# Substitutions in a minibinder against a putative pre-16S rRNA nuclease

The target is a putative pre-16S rRNA nuclease from the Microgenomates group.

Target sequence: MPVTLAFDIGLAHTGVAISYENKIAEGLTTIHTQNLDLLQQEIIDLVKRYQPDILVFGIPQKGPLPQHVGLLKNKLEATLSLPIILVNEDLSTRLATRAMIDANKGPRYRRLNNHQVAAASILQFYLDNLIE

Starting binder sequence: SMEELFKDLKILGMLLYAYFASRANRRAERGEISDAEADRAVDEALEAYNAYMRRVRRMKREWRRNQ

Computed backbone of the complex, before any changes:
């Protein structure tokens, strides 16, 4: 029974989503760090806790993050012995994901954390394409 | 194409979630509803979005099966 974790890696926040048995992706948590080494450790901790069979990373669009995601993927694959799939959503999907995130940027609602919703969108995109 | 239709339906659901979540948050900022009421509205919007996406995915599977 596959368990999949997906990560929407950003500059200061990384959204996390989960799916069981390739069922509907749901938001799980948000990692709050700008430090890639701390991010790596937090991902390792989530893998220990949830025991996923596969990891999915969305490809970030800003600054040096695409290169850093590649490096992080290589280190984590060696450390965790798990496949990490990079997902590149098309522009219209990325814009809709941004609208979902922006809708919840008020200070009151940061704890509700639409980064998890964005990670769920990335994971659902991956799951929808498995049928091909 | 039907594949583009299913993608468009997915985008529509995402934008409807964004609309309802934004509306709830703005109404709370203006004092028209409580913060707790806004939180429930956002949670309901998320639940509706998830249910809608399950429906879209089911329709896509049924369409592919009938090809």
């Amino acid at each position: 029974m596959p368990v999949t974790l997906a990560f929407d890696i950003g500059l200061a926040h990384t959204g996390v989503a989960i799916s069981y048995e390739n069922k509907i992706a749901e938001g799980l948590t948000t990692i709050h760090t700008q430090n890639l080494d701390l991010l790596q450790q937090e991902i390792i901790d989530l893998v220990k806790r949830y025991q996923p069979d596969i990891l999915v990373f969305g490809i970030p669009q800003k600054g040096p993050l695409p290169q850093h995601v590649g490096l992080l993927k290589n280190k984590l694959e060696a450390t965790l012995s798990l496949p990490i799939i990079l997902v590149n959503e098309d522009l219209s999907t990325r814009l809709a994901t941004r609208a979902m995130i922006d809708a919840n940027k008020g200070p009151r609602y940061r704890r509700l954390n639409n980064h998890q919703v964005a990670a769920a969108s990335i994971l659902q995109f991956y799951l929808d394409n498995l049928i091909e | 194409s039907m594949e583009e239709l299913f993608k468009d339906l997915k985008i529509l659901g995402m934008l409807l979630y964004a609309y309802f979540a934004s509306r709830a948050n703005r109404r709370a900022e203006r004092g028209e509803i409580s913060d707790a009421e806004a939180d429930r509205a956002v949670d309901e919007a998320l639940e509706a979005y998830n249910a809608y996406m399950r429906r879209v995915r089911r329709m896509k599977r049924e369409w592919r099966r009938n090809q």

Every structure and outcome here is computed, with no laboratory measurement behind it.

## Round 1: Leucine in place of Ser22

Leucine in place of Ser22, in the binder's first helix, is computed to be neutral. Both side chains rest against target Ala103, so the larger one finds no new partner. The starting design remains the incumbent, the best so far.

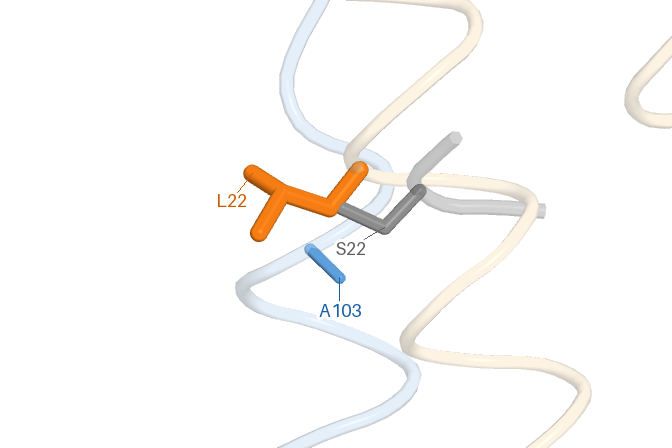
Leucine in place of Ser22 beside target Ala103, with the old side chain gray, the new one orange and target residues blue. In every panel, a dashed line is a polar contact in that particular model; the description keeps to bonds found in a majority of the models.

## Round 2: Histidine in place of Lys7

With histidine in place of Lys7, early in the first helix, the design is a better predicted binder and becomes the incumbent. Lysine forms a salt bridge with target Asp90, whereas histidine makes a hydrogen bond to it. Binder Lys10 also gains a hydrogen bond to target Thr93. The compact polar ring may suit this site better than a long charged chain.

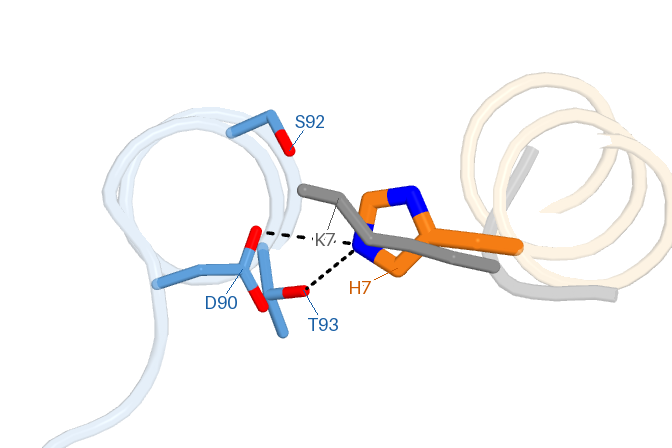
Histidine in place of Lys7, with target Asp90, Ser92 and Thr93.

## Round 3: Glutamine in place of Ala38

Glutamine in place of Ala38, in the second helix, leaves predicted binding about the same and is not kept. Alanine grazes target Arg108, and glutamine only brushes the same loop at Lys105, Gly106 and Pro107. Gains and losses elsewhere may cancel out.

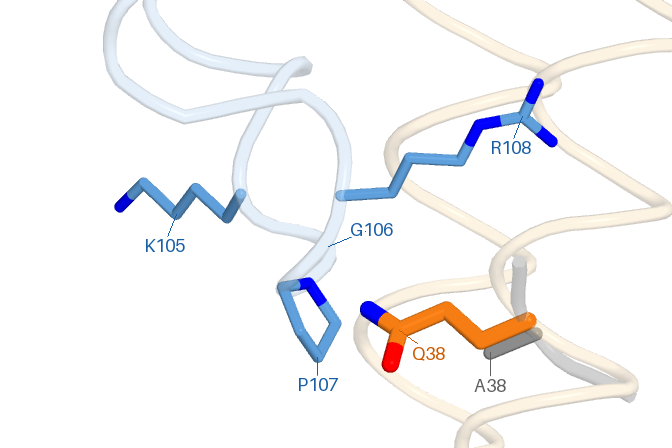
Glutamine in place of Ala38, near target Lys105, Gly106, Pro107 and Arg108.

## Round 4: Leucine in place of Asp8, phenylalanine in place of Lys10

Leucine in place of Asp8 with phenylalanine in place of Lys10 is computed to be unfavorable, so the incumbent stands. Position 8 has no lasting target contact either way. Position 10 trades its hydrogen bond to target Thr93 for packing against target Asp128, whose charge a nonpolar ring complements poorly. The substitutions' separate effects are unknown.

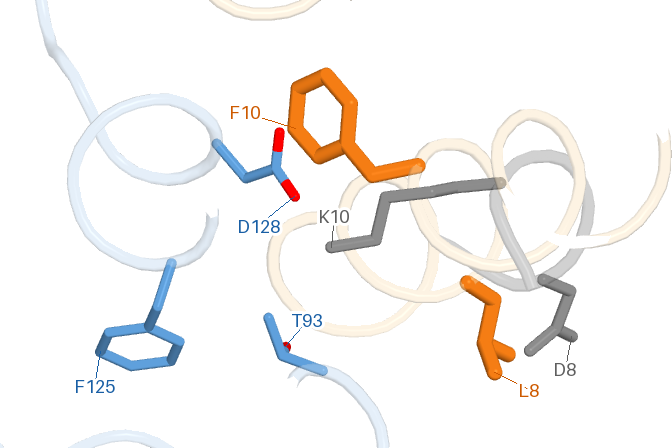
Leucine in place of Asp8 and phenylalanine in place of Lys10, with target Thr93, Phe125 and Asp128.

## Round 5: Tyrosine in place of Met14

Tyrosine in place of Met14 gives a far poorer predicted binder and is discarded. Methionine reaches from the first helix to lie against target Ala96, Thr97 and Met100. The variant cannot be placed reliably on the target, perhaps because a rigid ring does not fit where a slender, flexible chain does.

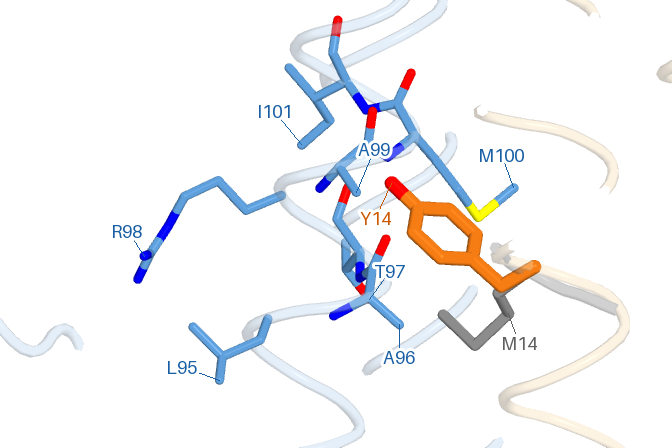
Tyrosine in place of Met14, laid onto the earlier pose, with target residues including Ala96, Thr97 and Met100.

## Round 6: Serine in place of Ile11

Serine in place of Ile11, a helical turn from Met14, is computed to be strongly unfavorable and is dropped. Isoleucine packs against target Ser92, while the variant has no dependable binding arrangement. A small polar group probably cannot replace that hydrophobic bulk.

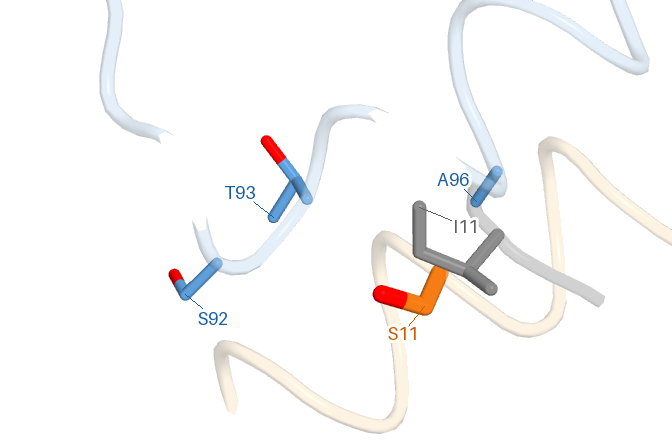
Serine in place of Ile11, with target Ser92, Thr93 and Ala96.

## Round 7: Asparagine in place of Met14, leucine in place of Asp39

Combining asparagine in place of Met14 with leucine in place of Asp39 yields a much poorer predicted binder, and neither is kept. Asparagine is shorter and more polar than the methionine covering target Ala96, Thr97 and Met100. Leucine cannot preserve the salt bridge from the second helix to target Arg108. Either change could explain why the binder's placement becomes uncertain.

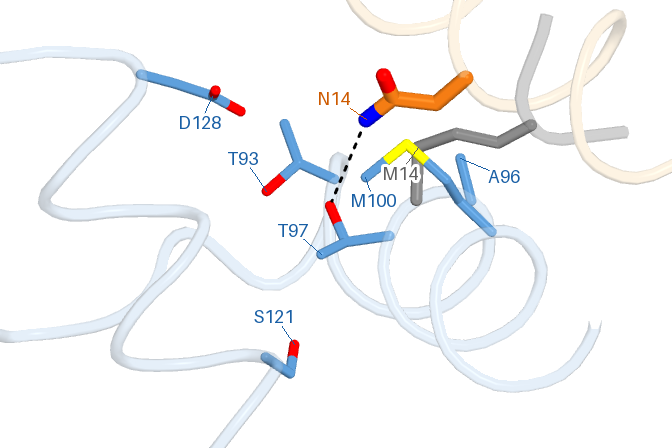
Asparagine in place of Met14, with target residues including Ala96, Thr97 and Met100.

## Round 8: Leucine in place of Ala21, tryptophan in place of Ala28

Leucine in place of Ala21 and tryptophan in place of Ala28 are together computed to be highly unfavorable, leaving the incumbent unchanged. Both add packing late in the first helix: leucine against target Ala103 and Asn104, which alanine only skims, and tryptophan newly against target Pro107 and Arg108. However, hydrogen bonds from binder Tyr17 to target Asn104 and from binder Asp35 to target Arg108 disappear. The added bulk may disturb the fit nearby.

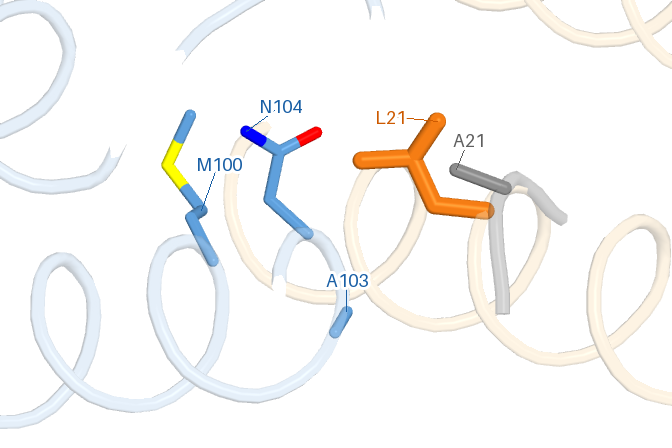
Leucine in place of Ala21, with the old binder laid onto the new pose, beside target Met100, Ala103 and Asn104.

## Round 9: Leucine in place of Ile11, alanine in place of Asp35

With leucine in place of Ile11 and alanine in place of Asp35, the design is a far poorer predicted binder and is set aside. No reliable complex emerges. Leucine alters the branching of the side chain against target Ser92, and alanine removes the charge that pairs with target Arg108. The round cannot separate these effects.

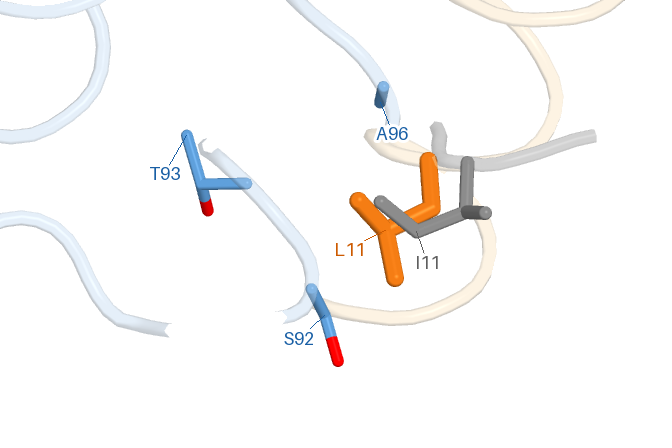
Leucine in place of Ile11, with target Ser92, Thr93 and Ala96.

## Round 10: Aspartate in place of Lys10, tyrosine in place of Leu46

Aspartate in place of Lys10 together with tyrosine in place of Leu46 is computed to be favorable, and both enter the incumbent. Position 10 loses its hydrogen bond to target Thr93. In the second helix, where leucine has no stable contact, tyrosine packs against target Lys23 and Ile24 and hydrogen-bonds to target Gln124. The binder shifts, bringing its Ile11 onto target Ala96 and its Tyr17 onto target Ile24. Tyrosine's ring and hydroxyl offer a plausible explanation, but neither substitution is tested alone.

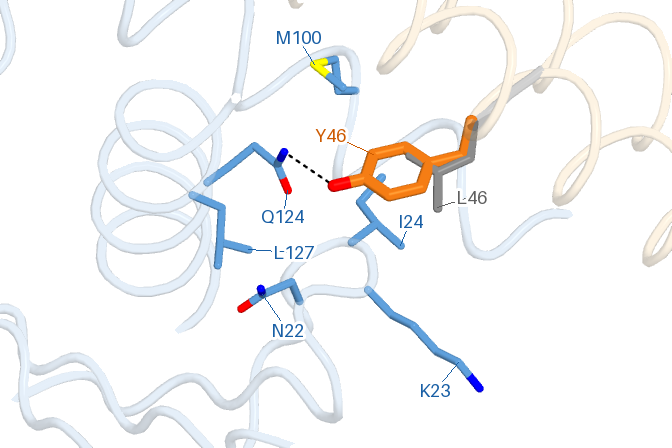
Tyrosine in place of Leu46, with the old binder laid onto the new pose, near target residues including Lys23, Ile24 and Gln124.

## Round 11: Valine in place of Glu29, glutamine in place of Val42

Valine in place of Glu29 with glutamine in place of Val42 makes a much poorer predicted binder and is not adopted. Position 29 loses a faint contact with target Pro107, while position 42 stays only loosely against target Asn104 and its surroundings. The binder moves, losing packing on target Ile24, Thr93 and Ala96. That may matter more than either local change.

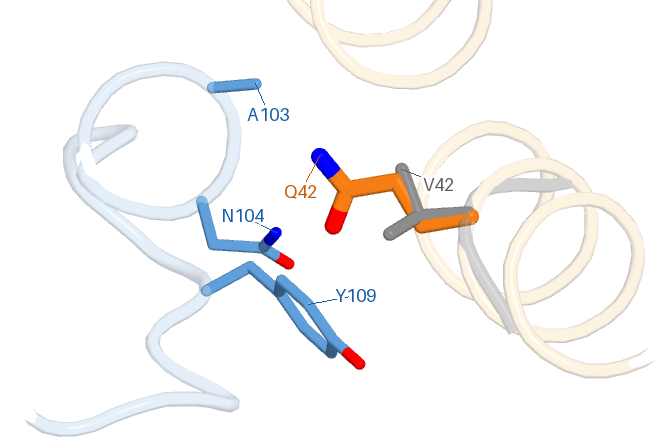
Glutamine in place of Val42, with the old binder laid onto the new pose, near target Ala103, Asn104 and Tyr109.

## Round 12: Leucine in place of Met14, glutamine in place of Asp39

The pairing of leucine in place of Met14 and glutamine in place of Asp39 is computed to be strongly unfavorable and is dropped. The complex becomes uncertain. Branched leucine may not reproduce methionine's fit against target Thr93, Ala96 and Met100, and neutral glutamine cannot form a salt bridge with target Arg108. Either or both could be responsible.

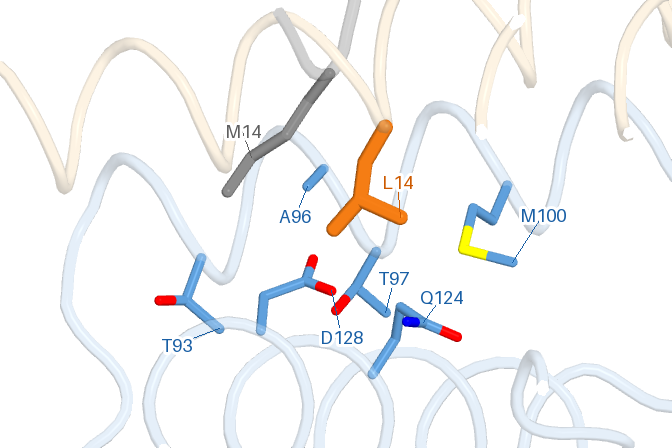
Leucine in place of Met14, with target residues including Thr93, Ala96 and Met100.

## Round 13: Glutamate in place of Asp39

Glutamate in place of Asp39 gives a poorer predicted binder, so aspartate stays. The charge is unchanged, but the longer side chain lies against target Tyr109 instead of pairing with target Arg108. Although binder Asp35 takes up a salt bridge with that arginine, reach appears to matter at position 39.

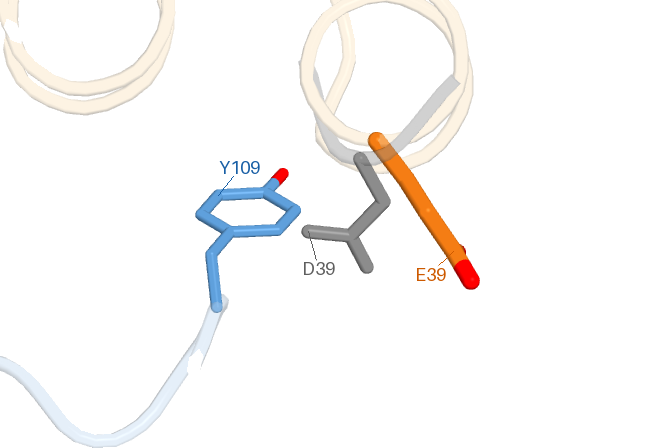
Glutamate in place of Asp39, with the old binder laid onto the new pose, beside target Tyr109.

## Round 14: Leucine in place of Ser22

On the current incumbent, leucine in place of Ser22 is computed to be highly unfavorable and is not kept. Both residues merely graze target Ala103, but the binder shifts and loses packing on target Ile24, Thr93 and Pro107. A substitution that is neutral in one background can thus be costly in another.

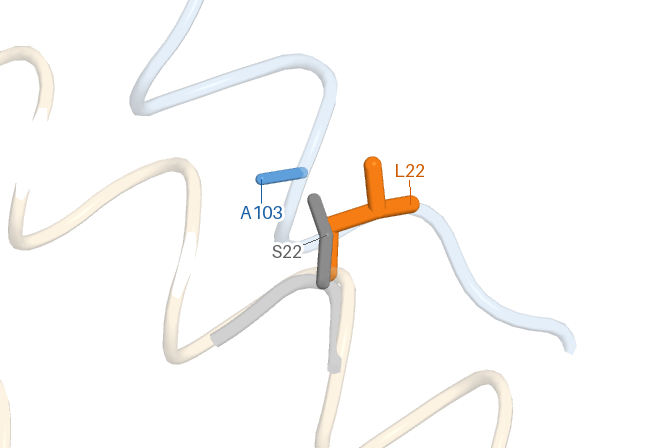
Leucine in place of Ser22, with the old binder laid onto the new pose, beside target Ala103.

## Round 15: Tryptophan in place of Met14

With tryptophan in place of Met14, the design is a far poorer predicted binder, and the incumbent holds. Methionine's packing on target Thr93, Ala96 and Met100 gives way to an uncertain placement. As with tyrosine, the space seems unsuited to an aromatic ring.

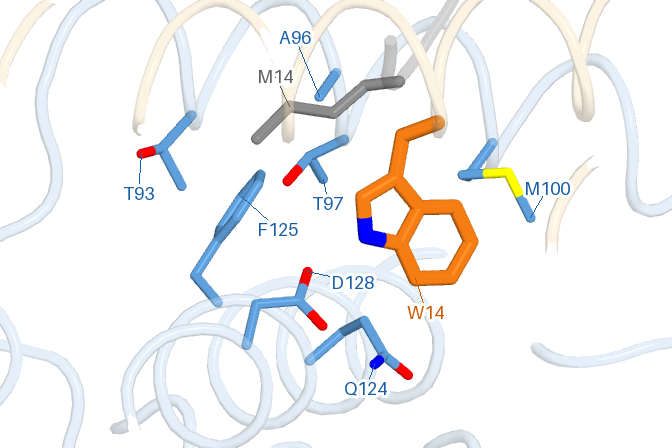
Tryptophan in place of Met14, with target residues including Thr93, Ala96 and Met100.

## Round 16: Tryptophan in place of Tyr46

Tryptophan in place of Tyr46 is computed to be unfavorable, so tyrosine is retained. The binder shifts, and the larger ring settles against target Met100 and Leu112, abandoning target Lys23, Ile24 and the hydrogen bond to target Gln124. Tyrosine's size and hydroxyl seem to matter beyond aromatic character alone.

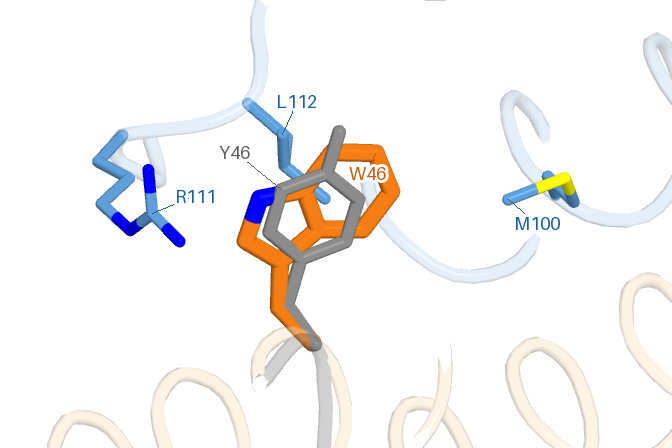
Tryptophan in place of Tyr46, with the old binder laid onto the new pose, near target Met100, Arg111 and Leu112.

## Round 17: Lysine in place of Met14

Lysine in place of Met14 produces a better predicted binder, which becomes the incumbent. Like methionine, it packs against target Ala96 and Met100, but it also hydrogen-bonds to target Thr97 and forms a salt bridge with target Asp128. The site apparently suits a long, unbranched chain, and lysine adds a charged tip that finds partners.

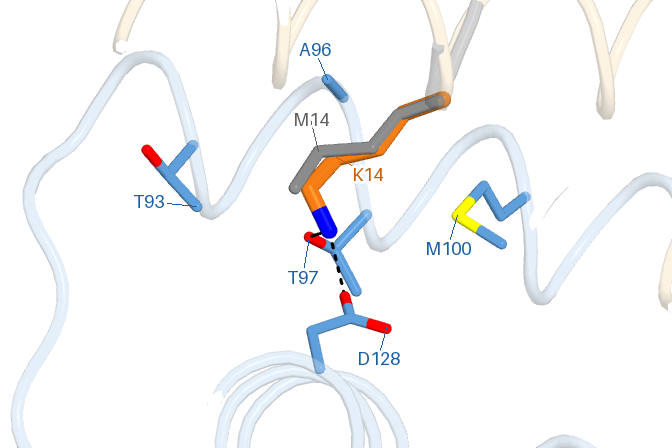
Lysine in place of Met14, with target Thr93, Ala96, Thr97, Met100 and Asp128.

## Round 18: Leucine in place of Ser22

Leucine in place of Ser22, now alongside Lys14, is computed to be strongly unfavorable, and serine stays. Contact with target Ala103 remains marginal, while binder Asn25 loses a hydrogen bond to target Arg108. These small differences do not readily explain so large an effect.

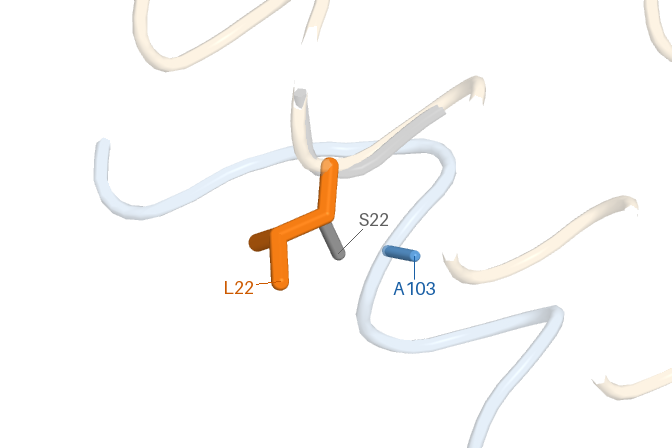
Leucine in place of Ser22, beside target Ala103.

## What the target wants from a binder

The best design is the incumbent from round 17, carrying His7, Asp10, Lys14 and Tyr46. It is a far better predicted binder than the starting design, with a confidently modelled interface.

Final binder sequence: SMEELFHDLDILGKLLYAYFASRANRRAERGEISDAEADRAVDEAYEAYNAYMRRVRRMKREWRRNQ

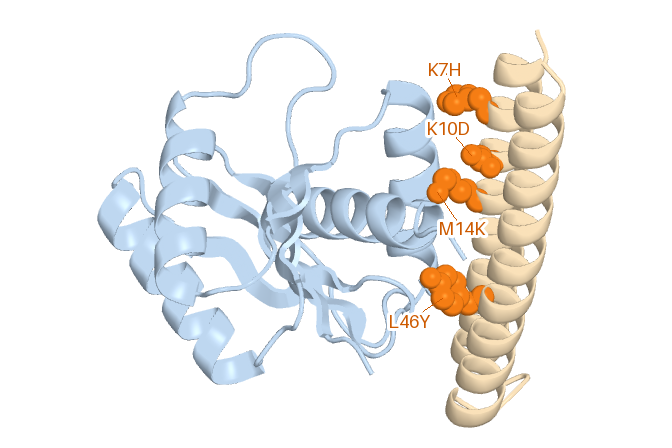
The final complex, with the target pale blue, the binder pale orange and side chains that differ from the start as orange spheres.

Along the binder's first helix, the predictions favor histidine at position 7, hydrogen-bonding to target Asp90, Ser92 and Thr93, and hydrophobic isoleucine at 11, against target Thr93 and Ala96. Position 14 does best with a long, unbranched, positive side chain that crosses target Ala96 and Met100 and reaches target Asp128. Binder Tyr17 and Asn25, never varied, add hydrogen bonds around target Asn104.

On the second helix, the predictions favor tyrosine at 46, between target Ile24 and Gln124, and keeping the aspartates at 35 and 39 beside target Arg108, although position 35 is never tested alone.

They disfavor serine at 11, aromatic rings at 14, glutamate at 39, tryptophan at 46 and, in the later designs, leucine at 22. Overall, they favor side chains sized to pack closely while delivering a polar group to a specific partner, rather than bulk alone.